Fitting a minibinder to an archaeal nucleotidyltransferase domain

A surface that mixes hydrophobic side chains, exposed backbone and charges of both signs is a demanding place to bind. A partner must cover the nonpolar parts while compensating any polar group it takes away from water. Such a site was the target here, on a nucleotidyltransferase domain-containing protein from Candidatus Pacearchaeota archaeon.

Target sequence: MDKKKSIKIIKEFAKKLGKEYDIERIIFFGSRATGNYSRDSDIDLIIVSEDFKGMNRLQRGVNMYNYWPWIIPVDFICLTKNEFNQLKNKITIVQQAIKEGILFN

Starting minibinder, 88 residues: MSEEDEEDLDEFEAFMREIGQRLAELVNSLDDEDDPLTRLLRRIIKRYYALIRIFLQRPSRDVEELRRELEEYKRLIEADLEELRARQ

The two are predicted to dock like this:
Amino acid sequence: MDKKKSIKIIKEFAKKLGKEYDIERIIFFGSRATGNYSRDSDIDLIIVSEDFKGMNRLQRGVNMYNYWPWIIPVDFICLTKNEFNQLKNKITIVQQAIKEGILFN
Amino acid sequence: MSEEDEEDLDEFEAFMREIGQRLAELVNSLDDEDDPLTRLLRRIIKRYYALIRIFLQRPSRDVEELRRELEEYKRLIEADLEELRARQ
Repeated sequence: MDKKKSIKIIKEFAKKLGKEYDIERIIFFGSRATGNYSRDSDIDLIIVSEDFKGMNRLQRGVNMYNYWPWIIPVDFICLTKNEFNQLKNKITIVQQAIKEGILFN
Repeated sequence: MSEEDEEDLDEFEAFMREIGQRLAELVNSLDDEDDPLTRLLRRIIKRYYALIRIFLQRPSRDVEELRRELEEYKRLIEADLEELRARQ
């Protein structure tokens, strides 16, 4: 699946998710976003929402699968606004995603 | 589909149900920390949902290719669960 198809899928995901969550930011990153990918590569997403407050990080990701009907594997990193801000200022995968990723919303 | 293929798919369906119940319990029991156990569990969850999505292709897929993909994900999930037990 090429980058353009991945972007279309992510837009549909974001639209469905936005009906239930107040989404501040979605960042598409990783090999499929940069174009250096294999057939088996995951879609990698960071999702930022204050609605994640009070949920542990694993449960946040599990909840996101309710909005992902596509077969392509996806890895969700779900953060509150404060968590995102803390991680973007350190040498982290979040900082790299901001640098290399494609921003939605 | 043959009778043997139906029995194999029933076994995968039972596996997915068992793992789903197990994962729900594990998610509730782990702290929200960025540690090796949390990363391992996140990988298991990703693989579990991939397995479900592959299984849902069964009406339109070649049975032999489908079975190979299901068996590979099942093996990966089983190995991850064994690693999780070894770390506890």

All structures and outcomes here were computed rather than measured, and real binding may differ.

At the start, the binder's second helix ran from target Leu58 past Val62 and Tyr65 to the loop spanning Trp68 to Ile71. Binder Val27, on the first helix, met target Asn56, Leu58 and Gln59. Each trial made one substitution in the template, meaning the best design up to that point.

Trial 1, Tyr49Glu on the second helix, was predicted to be severely damaging. The tyrosine had rested against target Tyr65, and with glutamate the binder could not be placed reliably. The likely cause was the loss of a broad aromatic surface that shielded the target's ring from water.

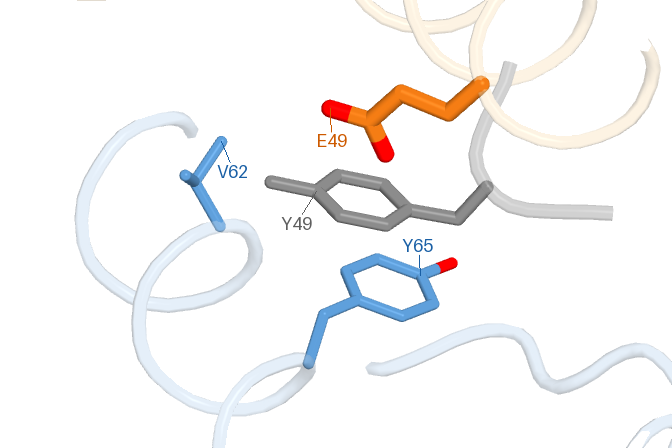
Tyr49Glu is overlaid on the template's pose, with the old side chain gray, the new one orange, and target Val62 and Tyr65 blue. In every panel, a dashed line is a polar contact in that particular model; the description keeps to bonds found in a majority of the models.

Trial 2, Asp32Glu in the loop after the first helix, was predicted to be tolerated, without benefit. Neither acid held a consistent contact with the target, so the extra methylene apparently had little to act on. The template kept aspartate.

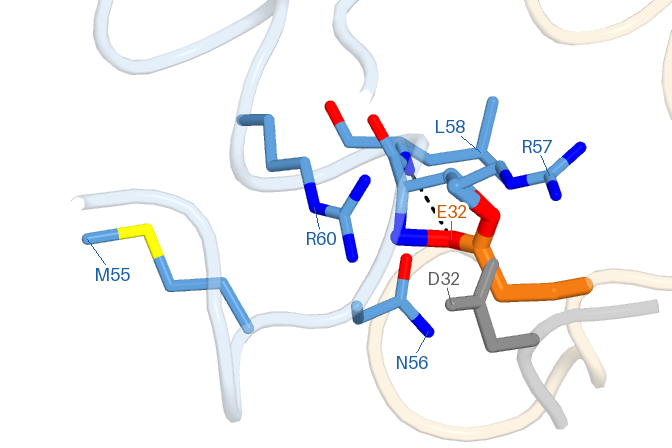
Asp32Glu is shown with target Met55, Asn56, Arg57, Leu58 and Arg60.

In trial 3, Leu41Glu on the second helix was strongly disfavored by the calculation. The leucine had lain against target Leu58, whereas the variant had no dependable binding position. A carboxylate is costly to dehydrate, and a leucine partner would probably offer nothing in return.

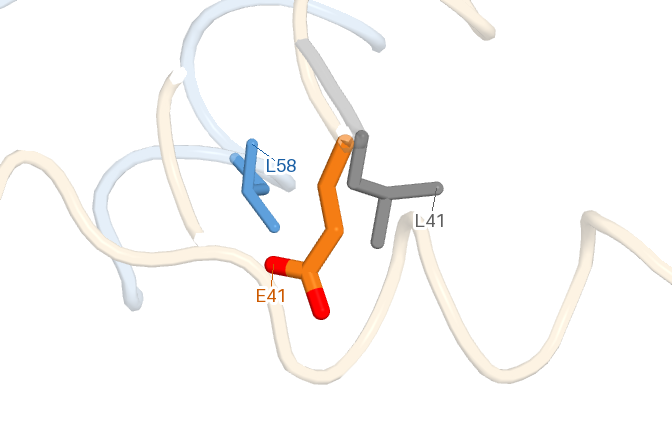
Leu41Glu is overlaid on the template's pose beside target Leu58.

Trial 4, Tyr49Thr, was expected to reduce affinity sharply. Once again, replacing the partner of target Tyr65 left no convincing complex. Since neutral threonine fared like glutamate, the missing ring explained both results better than charge alone.

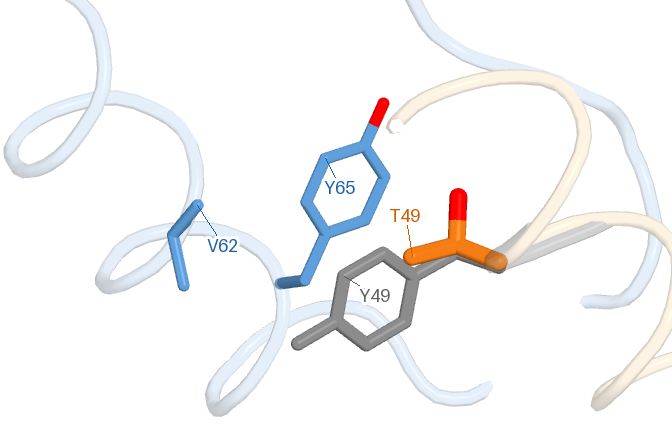
Tyr49Thr is overlaid on the template's pose with target Val62 and Tyr65.

Trial 5, Glu69Leu on the third helix, was predicted to be highly advantageous, and the variant became the template. Neither side chain engaged the target steadily. Elsewhere, binder Gln57 gained a hydrogen bond to the backbone of target Pro69, and binder Pro59 settled against target Ile71. Leucine may have adjusted the packing of the binder's own helices, but the contacts did not establish a cause.

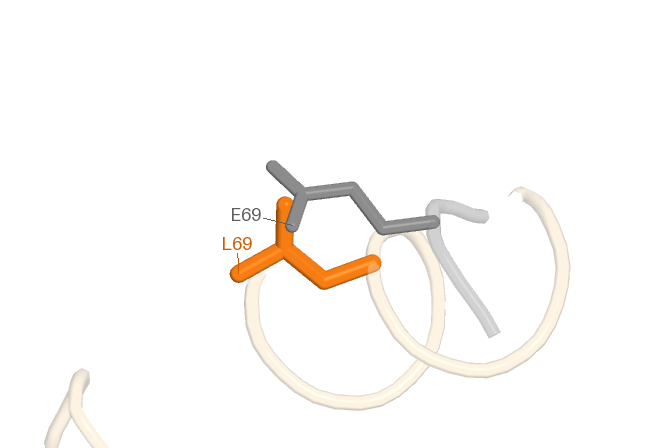
Glu69Leu is shown with no target residue near enough to draw.

Trial 6, Tyr73Asn on the same helix, was expected to leave affinity about unchanged and was not kept. Tyrosine had only grazed target Pro73, and asparagine made no lasting contact. Unlike binder Tyr49, this peripheral ring seemed dispensable.

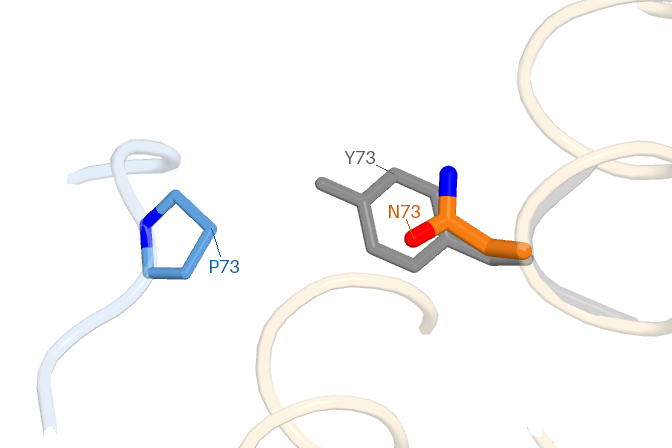
Tyr73Asn is shown near target Pro73.

The calculation heavily disfavored trial 7, Arg53Trp on the second helix. Arginine had formed hydrogen bonds to the backbone of target Tyr65 and Trp68 while leaning on Pro69 and Ile71. With tryptophan, the binder's placement became uncertain. A rigid indole with a single donor probably could not replace a flexible side chain able to reach several backbone carbonyls.

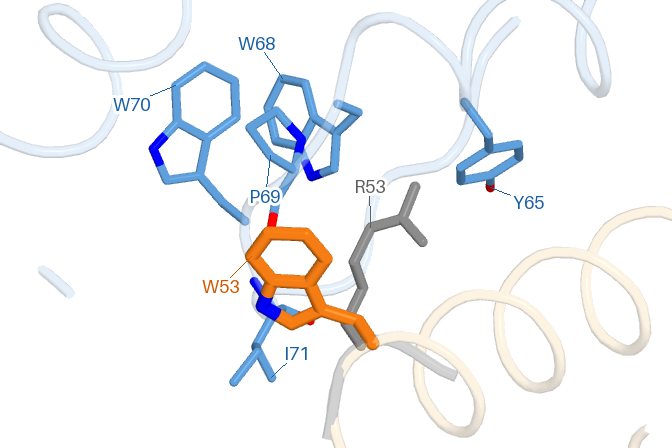
Arg53Trp is overlaid on the template's pose with target Tyr65 and Trp68 through Ile71.

Trial 8, Arg42Leu on the second helix, was expected to give a weaker binder. Leucine preserved the contact with target Leu58 but gave up arginine's salt bridge to target Asp75. Binder Lys46 picked up that aspartate, binder Asp32 paired with target Arg57, and binder Leu30 met target Leu58, yet these gains apparently did not cover the loss.

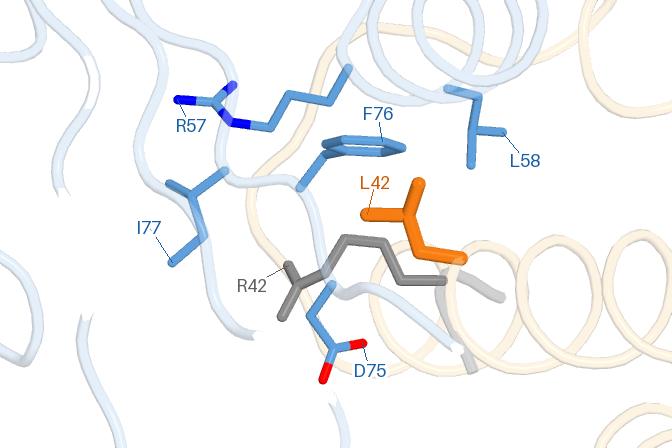
Arg42Leu is shown with target Arg57, Leu58, Asp75, Phe76 and Ile77.

In trial 9, Arg53Val was predicted to be very damaging. The binder sat differently, with valine against target Val62 and Tyr65, and arginine's hydrogen bonds to the target backbone were gone. With both a large and a small replacement disfavored, arginine's reach and donors appeared to help set the binder's orientation.

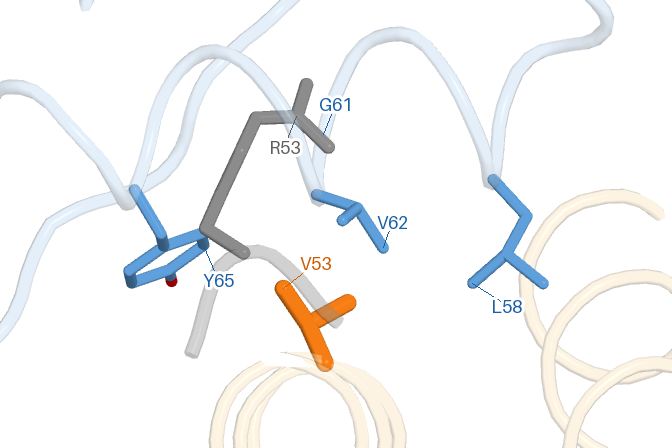
Arg53Val is shown with the template overlaid on the new pose, beside target Leu58, Gly61, Val62 and Tyr65.

Trial 10, Gln57Asn near the end of the second helix, was expected to reduce affinity. Both amides bonded to the backbone of target Pro69 and touched Ile71, so the contacts did not explain the difference. The shorter side chain may have reached them with poorer geometry.

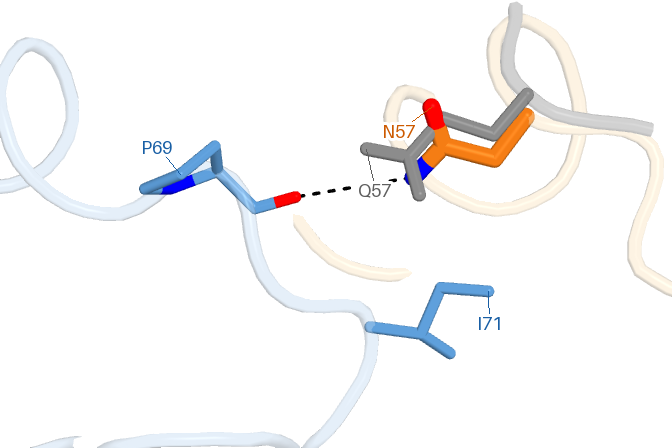
Gln57Asn is shown with target Pro69 and Ile71.

Gln57Met, in trial 11, was strongly disfavored by the calculation. Methionine held neither of glutamine's contacts. Binder Arg42 also lost its salt bridge to target Asp75, and binder Pro59 left target Ile71. Together with the asparagine result, this suggested that the position needed both an amide and glutamine's length.

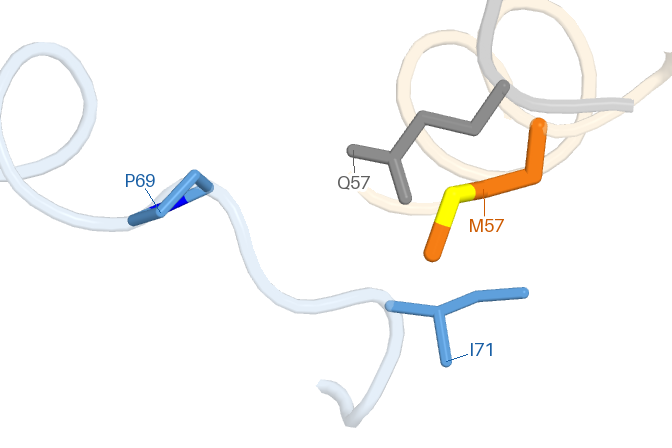
Gln57Met is shown with target Pro69 and Ile71.

Trial 12, Arg42Met, was predicted to be damaging. Like leucine, methionine still touched target Leu58 but could not pair with Asp75. Binder Lys46 again took up that salt bridge, this time losing contact with target Val74. Both nonpolar replacements thus pointed to the value of a positive charge at binder position 42 itself.

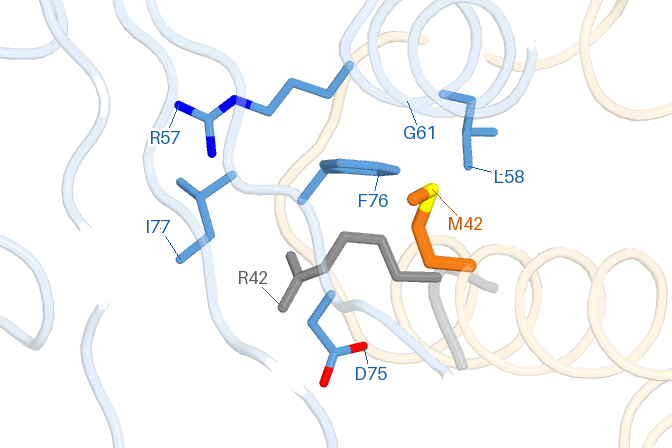
Arg42Met is shown with target Arg57, Leu58, Gly61, Asp75, Phe76 and Ile77.

In trial 13, Asn28Phe on the first helix was expected to yield a weaker binder. Asparagine had only brushed target Gln59, whereas phenylalanine lay against it, and binder Asp32 gained contact with target Arg57. The added contacts did not account for the outcome, though a polar glutamine may be a poor partner for a hydrophobic ring.

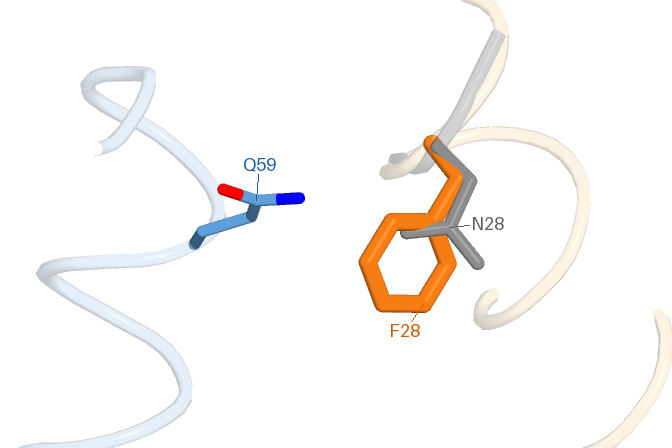
Asn28Phe is shown beside target Gln59.

Trial 14, Ile45Met on the second helix, was disfavored by the calculation. Isoleucine had fitted against target Val62 and Tyr65, while methionine only skimmed these and Leu58. The branched, less flexible side chain probably filled this patch better. Binder Asp32 also gained a salt bridge to target Arg57 but approached the like charge of target Glu83.

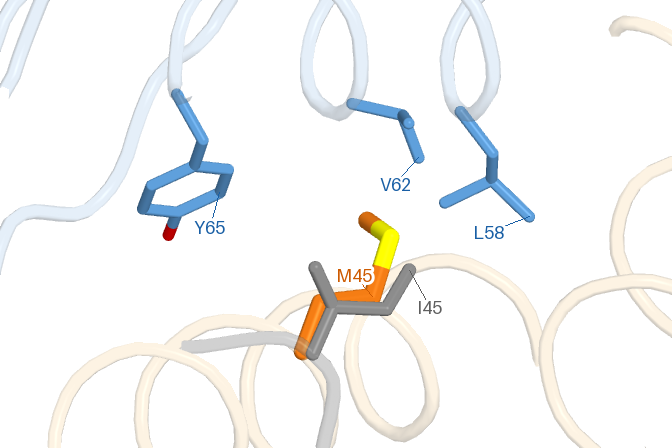
Ile45Met is shown with target Leu58, Val62 and Tyr65.

Trial 15 repeated Asp32Glu, now in the template carrying Leu69, and it was again predicted to be tolerated without gain. Either acid made only glancing contact with target Arg57, and aspartate stayed.

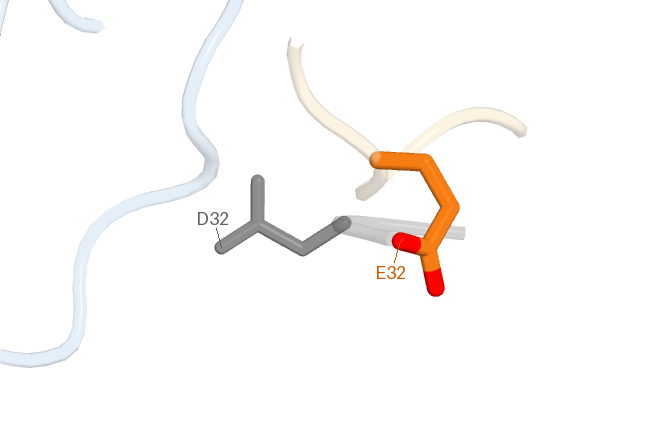
Asp32Glu is shown with the template overlaid on the new pose and no target residue near enough to draw.

Trial 16, Thr38Glu early in the second helix, was expected to enhance affinity and entered the template. Threonine had touched only target Leu58. Glutamate kept that contact, lay alongside target Arg57 and formed a salt bridge with it, while binder Leu30 came against target Leu58. In contrast to Leu41Glu, this carboxylate found a positive partner, which plausibly made the difference.

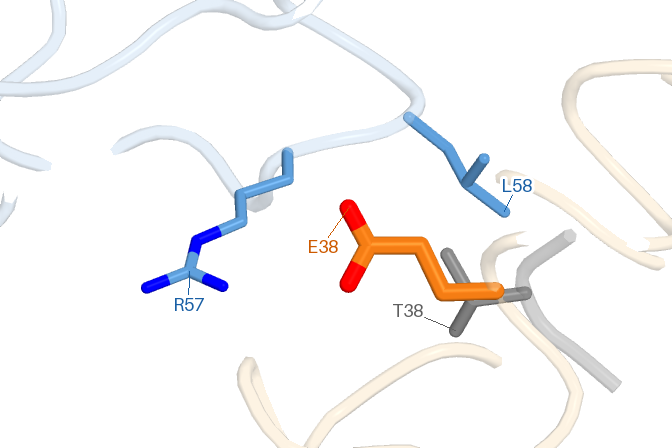
Thr38Glu is shown with target Arg57 and Leu58.

In trial 17, Leu30Phe in the loop after the first helix was favored by the calculation and was carried forward. Both residues touched target Asn56 and Leu58 and hydrogen-bonded to Asn56 through their own backbone. Nearby, binder Asp32 closed on target Arg57, adding a backbone hydrogen bond and a salt bridge. The larger ring may have seated the loop more favorably.

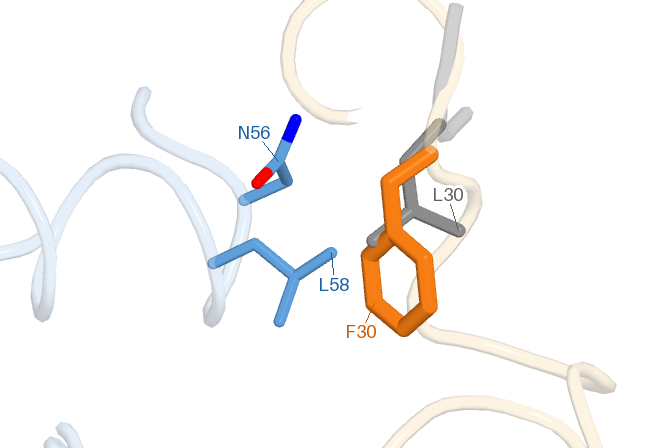
Leu30Phe is shown with target Asn56 and Leu58.

The best design overall carried Leu30Phe + Thr38Glu + Glu69Leu. It was expected to be a much stronger binder than the start, and its interface was modelled with confidence.

Final sequence: MSEEDEEDLDEFEAFMREIGQRLAELVNSFDDEDDPLERLLRRIIKRYYALIRIFLQRPSRDVEELRRLLEEYKRLIEADLEELRARQ

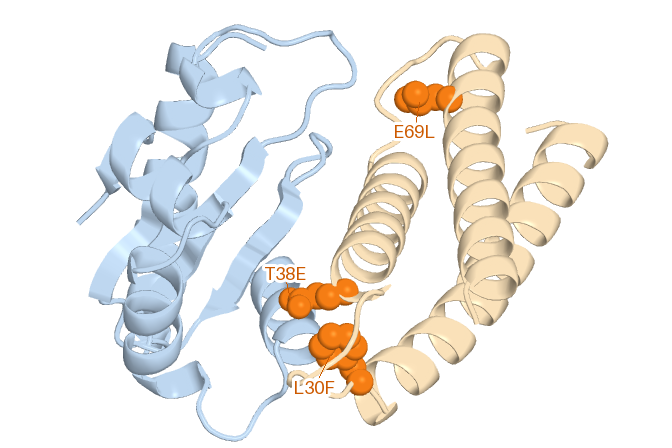
The whole final complex is shown with the target pale blue, the binder pale orange, and Leu30Phe + Thr38Glu + Glu69Leu as orange spheres.

For this target, the predictions favored a hydrophobic center, with binder Leu41, branched Ile45 and aromatic Tyr49 covering target Leu58, Val62 and Tyr65. On one side they favored long hydrogen-bond donors, binder Arg53 and Gln57, reaching the target's backbone. On the other they favored binder Phe30 against target Asn56 and Leu58, along with matched charges: binder Glu38 with target Arg57, and binder Arg42 with target Asp75. Leucine was also preferred at binder position 69, away from the interface. Binder Val27 and Lys46, the latter paired with target Asp42, made contacts but were never varied.

The changes to avoid in the binder, according to the calculation, were removing the ring at 49, putting an acid at 41, exchanging the polar side chains at 42, 53 or 57 for hydrophobic ones, shortening the amide at 57, and placing methionine at 45 or phenylalanine at 28.